Mutating a minibinder against TraD

The target is the conjugal transfer protein TraD from Alphaproteobacteria.

Target sequence: MRTWQVERRKRTRHLIELGGLVVKAGIVELTNDDRAIIYGTMLWIAAKLRSHEGERARDQWAAKGKEAFDAERHEEQNSQ

Starting binder sequence: LSPSMERDVVRLRKKTVKAIEKLAELADNPYDERIARKVERLIASAERAIEEIREKHGDEDEELRRILKILERILEDVRKIEEEILEDAA

This is the structural model for those sequences.
């Protein structure tokens, strides 16, 4: 298998995973799949991260995301 | 949405996301037949959930109808991407 095929597959996986987070958060149905609204939301997030509040926002969002991932794992463990 | 409809939508979204996450694994490991079969089972499971929701709640709620169409379109995209991954690996 060629090296460029391996790297392409890793990039494809990564892009699918990023899109999956948007779906997981429920954003697609909340925005009625409006790409302009979704993009505008991402621009607001980027502006917040660049602002003087960016470090705090990063910490708060990381904690929220970790909480959500942990809850997902907890549900899987309870079904075993 | 009613509480019952909301619970059903949350469950459907989780099934849809599981299909997407497994599709991502297939993209990285396209020769693994176990991953491909699991993608197909997860898609089928989510599609069955859509039909069950339509049977249970009918077609009267506009918001639910719209949400189901969106998630259905996402699953169609998952199926098409799976096909492309497998064809490219062949």
């Amino acid at each position: 298998m060629r090296t460029w095929q391996v790297e392409r597959r890793k990039r494809t996986r990564h892009l699918i995973e990023l899109g999956g987070l948007v779906v997981k958060a429920g954003i697609v149905e909340l925005t009625n799949d409006d790409r302009a609204i979704i993009y505008g939301t991402m621009l607001w997030i980027a502006a917040k991260l660049r602002s003087h509040e960016g470090e705090r926002a990063r910490d708060q969002w990381a904690a929220k995301g970790k909480e959500a991932f942990d809850a997902e794992r907890h549900e899987e463990q309870n079904s075993q | 949405l009613s509480p019952s409809m909301e619970r059903d939508v949350v469950r459907l979204r989780k099934k849809t996301v599981k299909a997407i996450e497994k599709l991502a694994e297939l993209a990285d490991n396209p020769y693994d037949e176990r991953i491909a079969r699991k993608v197909e089972r997860l898609i089928a499971s989510a599609e069955r959930a859509i039909e069950e929701i339509r049977e249970k709640h009918g077609d009267e709620d506009e918001e639910l109808r719209r949400i189901l169409k969106i998630l259905e379109r996402i699953l169609e995209d998952v199926r098409k991407i799976e096909e492309e991954i497998l064809e490219d690996a062949a």

Every structure and binding outcome here comes from prediction, not measurement.

The first variant is Asp28Glu + Ile81Lys. The binder's Asp28, on helix 1, forms a salt bridge with target Arg13, while Ile81, on helix 3, only grazes target Ile16. Of the starting design and this variant, the better predicted binder is the variant, which becomes the running best. Glu28 keeps the bridge and also reaches target Lys10, whereas Lys81 stays peripheral. A longer acid plausibly suits this basic patch, though the two mutations are not tested separately.

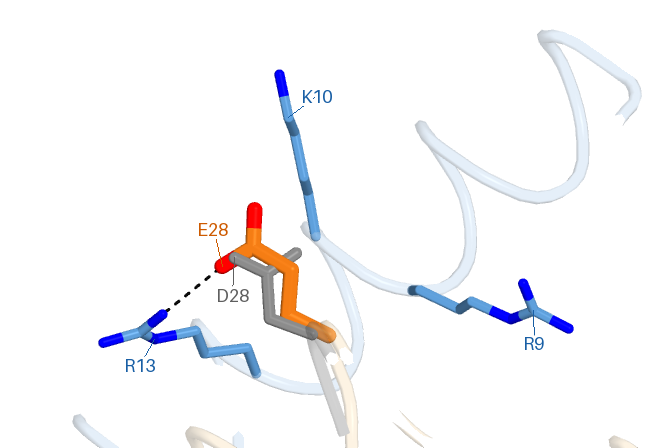
Asp28Glu beside target Arg9, Lys10 and Arg13, with the old side chain gray, the new one orange and target residues blue. The close-ups each come from a single predicted structure, whose polar contacts are dashed; the text follows the consensus of the predictions, so the two can differ.

Next comes Arg13Pro + Glu28Pro + Pro30Glu. The binder's own Arg13, on helix 1, lies against target Lys24 and Gly26 and pairs with Glu29. Glu28 bridges to target Arg13, and the loop residue Pro30 rests on target Arg9. Predicted binding is greatly reduced, and the variant has no reliable placement on the target. Removing salt bridges while putting helix-breaking prolines into helix 1 is a likely cause.

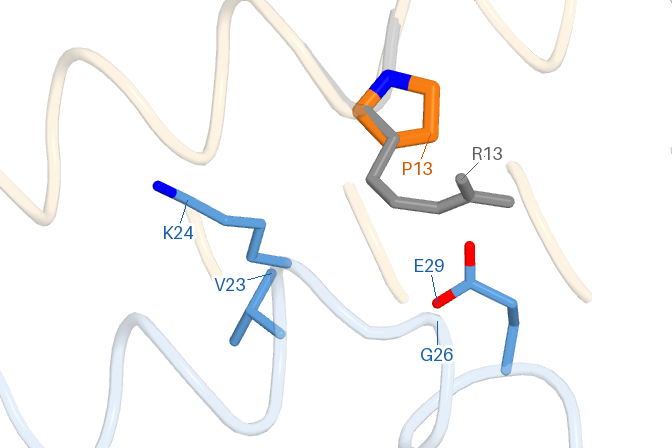
Arg13Pro overlaid on the earlier design's pose, with target Val23, Lys24, Gly26 and Glu29.

Arg13Val + Lys18Ile + Ile70Arg changes the arginine paired with target Glu29, a helix 1 lysine with no regular partner, and a helix 3 isoleucine touching target Val28 and Asn32. Modelled binding is much weaker, with no dependable docking. Valine cannot replace the salt bridge, and Arg70 may bring charge too close to the nonpolar target Val28.

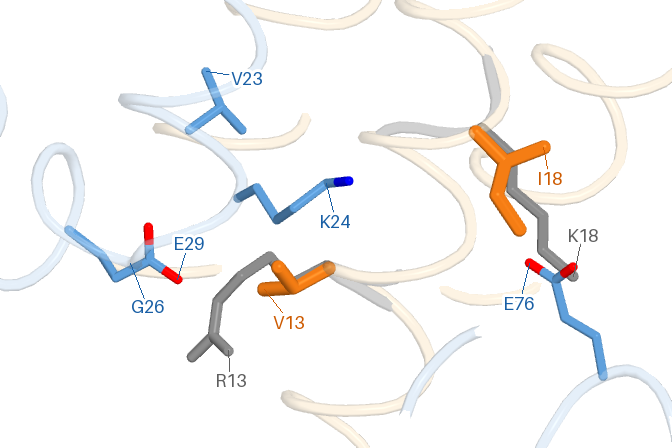
Arg13Val and Lys18Ile overlaid on the earlier pose, with target Val23, Lys24, Gly26, Glu29 and Glu76.

In Arg13Leu + Ala24Leu + Pro30Tyr, the partners at stake are target Glu29 for the arginine, Ile16 and Glu17 for the helix 1 alanine, and Arg9 for the proline. Applied to the running best, the set is predicted to disfavor binding strongly, leaving the complex ill-defined. Besides the lost charge, leucine may be too large where alanine sits close against the target helix.

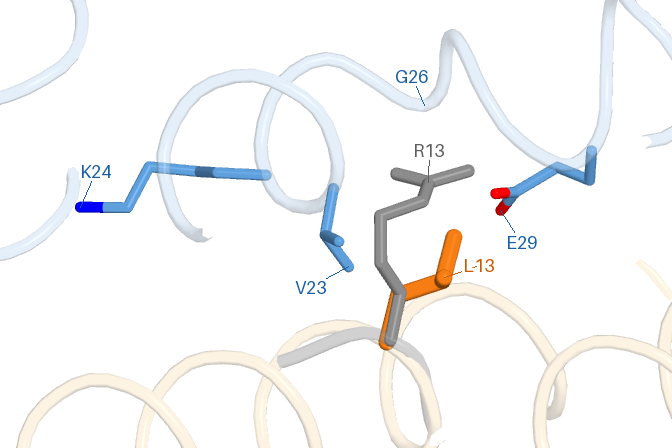
Arg13Leu overlaid on the earlier pose, with target Val23, Lys24, Gly26 and Glu29.

Leu23Val + Ala27Lys + Arg66Lys follows. On helix 1, Leu23 touches target Ile16 and Ala27 fits against target Thr12 and Arg13; on helix 3, Arg66 meets target Asn32. The computation gives far weaker binding and no trustworthy arrangement of the chains. Lys27 is a reasonable suspect, bringing bulk and positive charge up to a target arginine, but the shorter Val23 may also lose its reach.

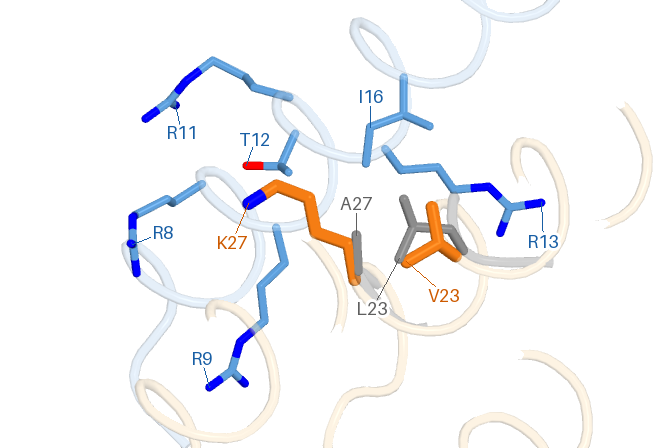
Ala27Lys and Leu23Val overlaid on the earlier pose, with target Arg8, Arg9, Arg11, Thr12, Arg13 and Ile16.

Glu21Ser + Glu28Asn replaces two helix 1 acids. Glu21 pairs with target Lys24, although it also lies near the like-charged Glu72, and Glu28 pairs with target Arg13. This variant's predicted binding is much weaker than that of the running best. Ser21 has no lasting contact, and Asn28 touches target Arg13 without a salt bridge. That suggests at least one of these charge pairs matters considerably.

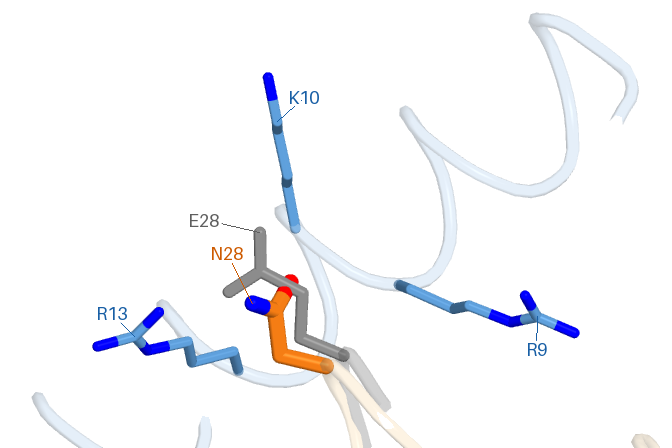
Glu28Asn with target Arg9, Lys10 and Arg13.

Ala24Val + Ile67Leu + Arg73Tyr alters the alanine against target Ile16 and Glu17, along with two helix 3 residues: Ile67 touches target Glu29, and Arg73 bridges to target Asp33. Of the two designs, the running best is by far the better predicted binder, and the variant finds no convincing position. Branched valine may crowd the alanine's site, and tyrosine gives up a charge pair.

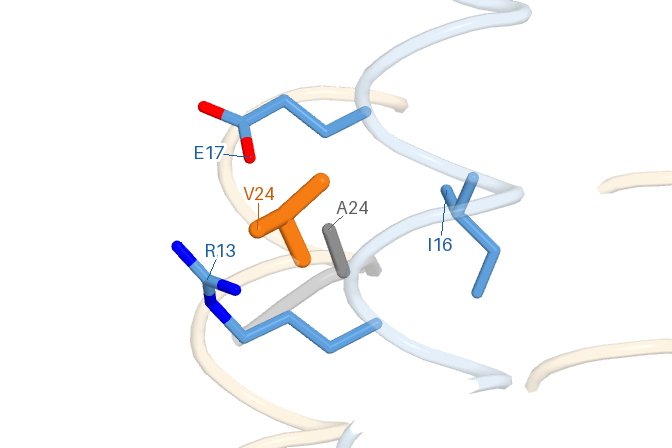
Ala24Val with target Arg13, Ile16 and Glu17.

Asp88Gln stands alone, replacing an acid near the end of helix 3 that pairs with target Arg8. Predicted binding is essentially unchanged, so Asp88 stays. Gln88 makes no persistent contact, which implies that the bridge contributes little, perhaps because it lies at the solvent-exposed edge.

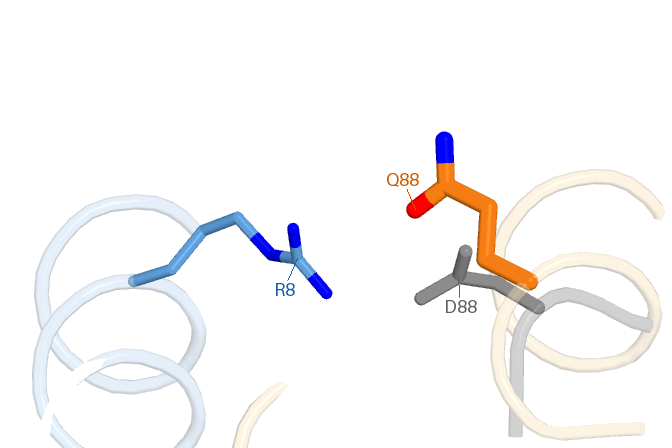
Asp88Gln with target Arg8.

Arg13Ala + Ala24His + Tyr31Ile involves the partner of target Glu29, the alanine against target Ile16 and Glu17, and a loop tyrosine that just brushes target Arg9. Modelled binding is far weaker, and the binder's position becomes uncertain. Once more a lost arginine accompanies a larger residue at 24, and either could be responsible.

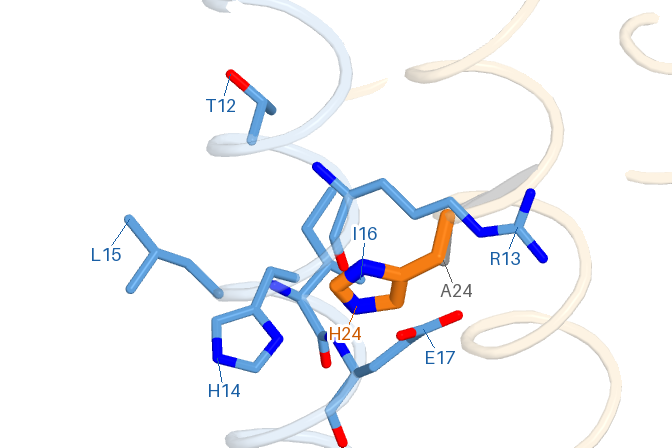
Ala24His overlaid on the earlier pose, with the target stretch from Thr12 to Glu17.

In Ile20Met + Ile70Thr, the helix 1 isoleucine rests on target Val23, and the helix 3 one on target Val28 and Asn32. The pair is predicted to disfavor binding. Met20 extends to target Gly20, while Thr70 keeps Val28 but loses Asn32, and the bridge from binder Arg73 to target Asp33 disappears. Looser contact with the target's loop may outweigh anything methionine adds.

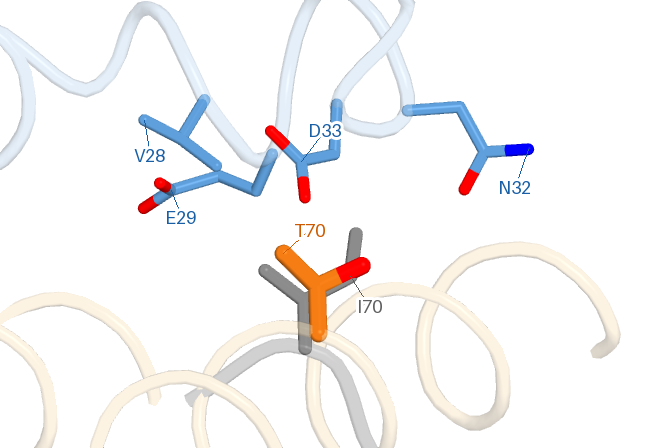
Ile70Thr with target Val28, Glu29, Asn32 and Asp33.

Leu71Tyr changes a helix 3 residue that scarcely reaches target Glu29. Computed binding is tighter, and the mutation joins the running best. Tyr71 lies against Glu29 and hydrogen-bonds to it; binder Arg13 also gains target Val23, although binder Ile74 slips off Val23 and Val28. The larger aromatic side chain probably fills space that leucine leaves open.

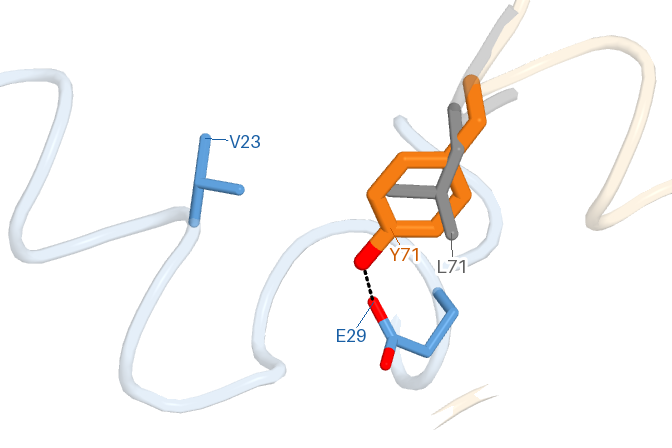
Leu71Tyr with target Val23 and Glu29.

Arg13Leu + Glu28Gln replaces the binder's partners for target Glu29 and target Arg13, respectively. This variant's predicted binding is far below that of the running best, with no well-defined complex. Glutamine nearly preserves glutamate's shape, so lost charge is an attractive explanation, though leucine also lacks arginine's reach.

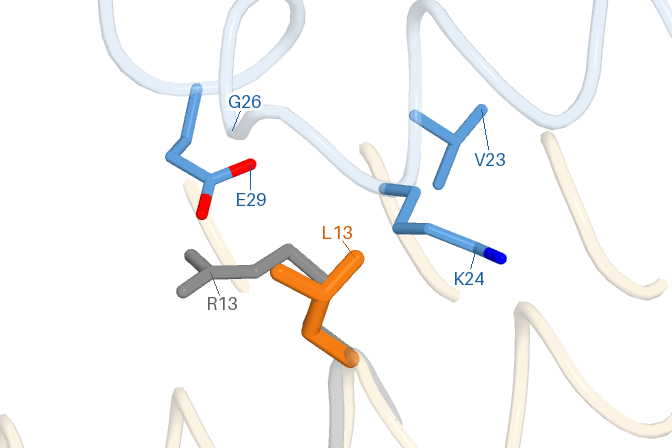
Arg13Leu overlaid on the earlier pose, with target Val23, Lys24, Gly26 and Glu29.

Then comes Tyr31Glu + Ile70Asn + Asp88Trp. In the running best, Tyr31 hydrogen-bonds to target Arg9, Ile70 touches target Asn32 and Asp33, and Asp88 pairs with target Arg8. The better predicted binder is the variant, and all three mutations are carried forward. Glu31 forms a salt bridge with target Arg9, Asn70 hydrogen-bonds to Asn32, including its backbone, and Trp88 spreads over target Arg8, Arg9 and Thr12. The backbone of binder Glu28 also gains a hydrogen bond to Arg9. An acid and a broad aromatic ring both suit arginines, but this variant cannot apportion the credit.

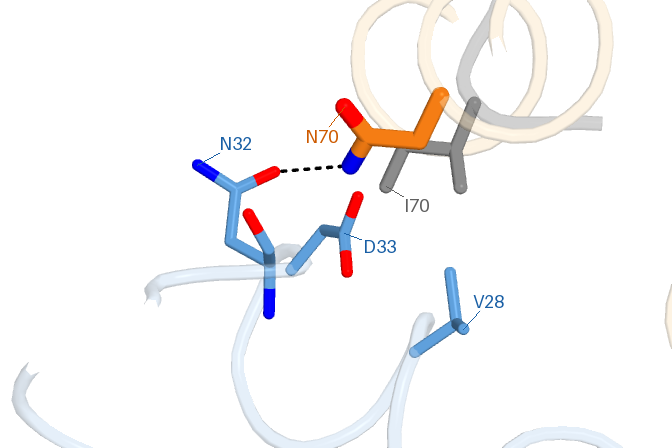
Ile70Asn with target Val28, Asn32 and Asp33.

Asn70Ile reverts the residue that hydrogen-bonds to target Asn32. Predicted binding is about the same, and Asn70 is retained. Isoleucine loses the hydrogen bonds but still contacts target Asn32 and Asp33. The preceding gain therefore probably comes from Glu31, Trp88 or both.

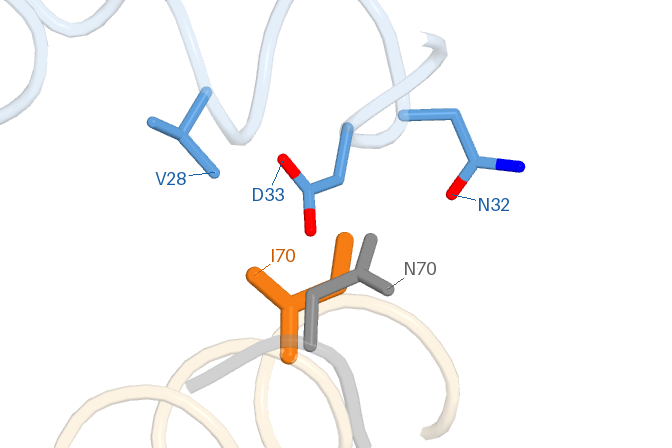
Asn70Ile with target Val28, Asn32 and Asp33.

Val9Glu + Ile20Tyr + Arg66Lys changes a helix 1 valine now touching target Glu29, the isoleucine on target Val23, and the arginine on target Asn32. Modelled binding is weaker. Glu9 sets one acid beside another, Tyr20 spreads to target Ile16 and Gly20, and Lys66 keeps its contact. Repulsion from target Glu29 is a likely cost, and tyrosine's bulk may be another.

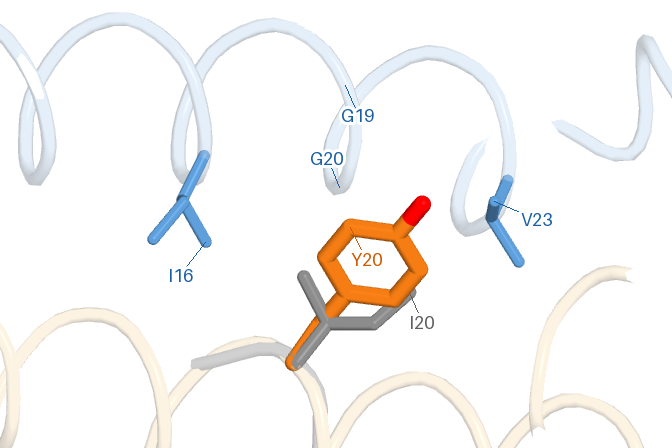
Ile20Tyr with target Ile16, Gly19, Gly20 and Val23.

In Glu21Asp + Asn70Ile + Trp88Glu, the outgoing residues pair with target Lys24, hydrogen-bond to target Asn32, and cover target Arg8, Arg9 and Thr12, respectively. The combination is predicted to disfavor binding. Asp21 keeps its bridge, and Ile70 repeats a change that is neutral alone. Glu88 pairs with target Arg8 but gives up the broad contact, and binder Glu28 loses target Arg9. Losing the tryptophan seems the likeliest cause, though it is not isolated.

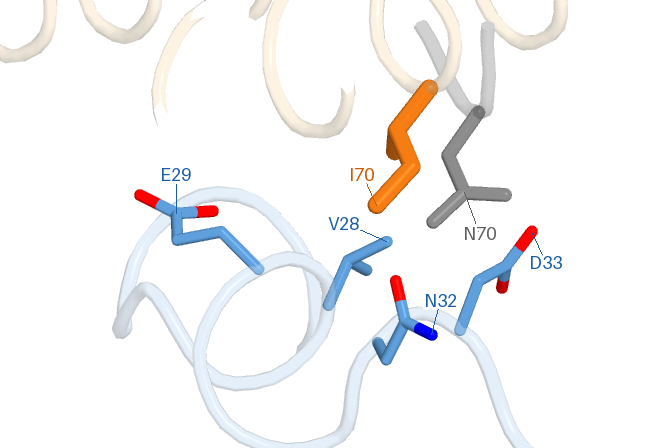
Asn70Ile with target Val28, Glu29, Asn32 and Asp33.

Val17Tyr + Ile67Tyr replaces a helix 1 valine against target Val23 and Lys24 and the isoleucine against target Glu29. Computed binding is weaker. Tyr17 keeps Lys24 but loses Val23, and Tyr67 still meets Glu29, while binder Arg66 and Asn70 lose some of their hold on target Asn32. The rings may be too large for these sites and displace their neighbors.

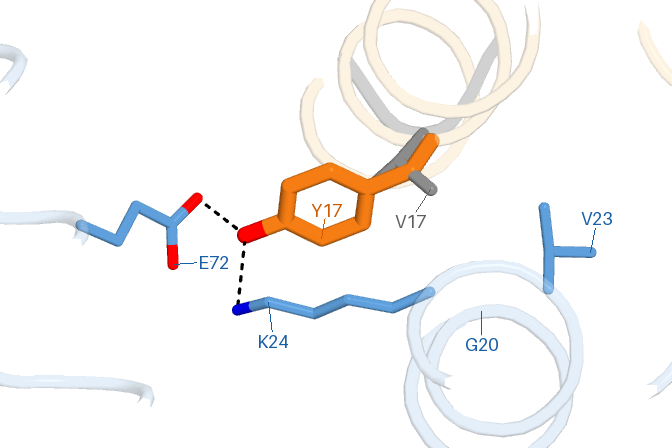
Val17Tyr with target Gly20, Val23, Lys24 and Glu72.

Tyr71Phe removes the hydroxyl from a residue that touches target Val28 and hydrogen-bonds to target Glu29. This variant's predicted binding is on par with that of the running best, which keeps Tyr71. Phe71 lies against Glu29 without the hydrogen bond, suggesting that the ring matters more than the hydroxyl.

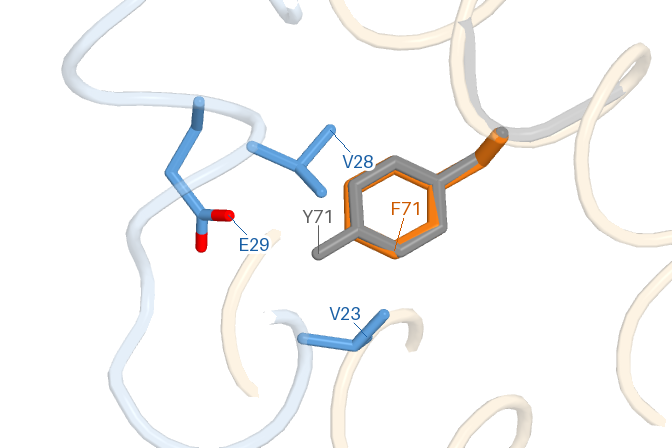
Tyr71Phe with target Val23, Val28 and Glu29.

The best design overall carries Asp28Glu + Tyr31Glu + Ile70Asn + Leu71Tyr + Ile81Lys + Asp88Trp. It is predicted to bind far better than the starting design, with a confidently modelled interface.

Final binder sequence: LSPSMERDVVRLRKKTVKAIEKLAELAENPEDERIARKVERLIASAERAIEEIREKHGDEDEELRRILKNYERILEDVRKKEEEILEWAA

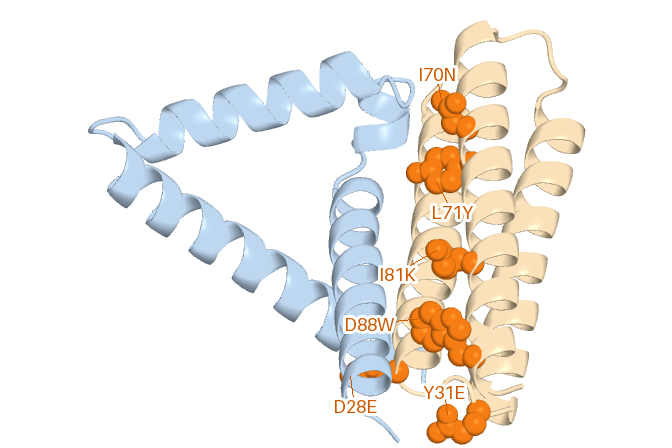
The final complex, with the target pale blue, the binder pale orange and side chains that differ from the start as orange spheres.

For this target, the predictions favor charge matching along binder helix 1 and the following loop: arginine at 13 for target Glu29, and acids at 21, 28 and 31 for target Lys24, Arg13 and Arg9. Between these, they favor alanines at 24 and 27 and aliphatic residues at 17, 20 and 23, facing the target surface from Thr12 to Lys24. These preferences rest on combined mutations, so each residue's share is uncertain.

On binder helix 3, the clearest preference is for an aromatic ring at 71 beside target Glu29, with tyrosine and phenylalanine serving alike. Tryptophan at 88, over target Arg8, Arg9 and Thr12, looks more useful than an acid, and position 70 accepts asparagine or isoleucine. The predictions argue against stripping the charges at 13, 21 and 28, putting proline in helix 1, enlarging residues 17, 20, 24, 27 or 67, and placing an acid at 9 next to target Glu29.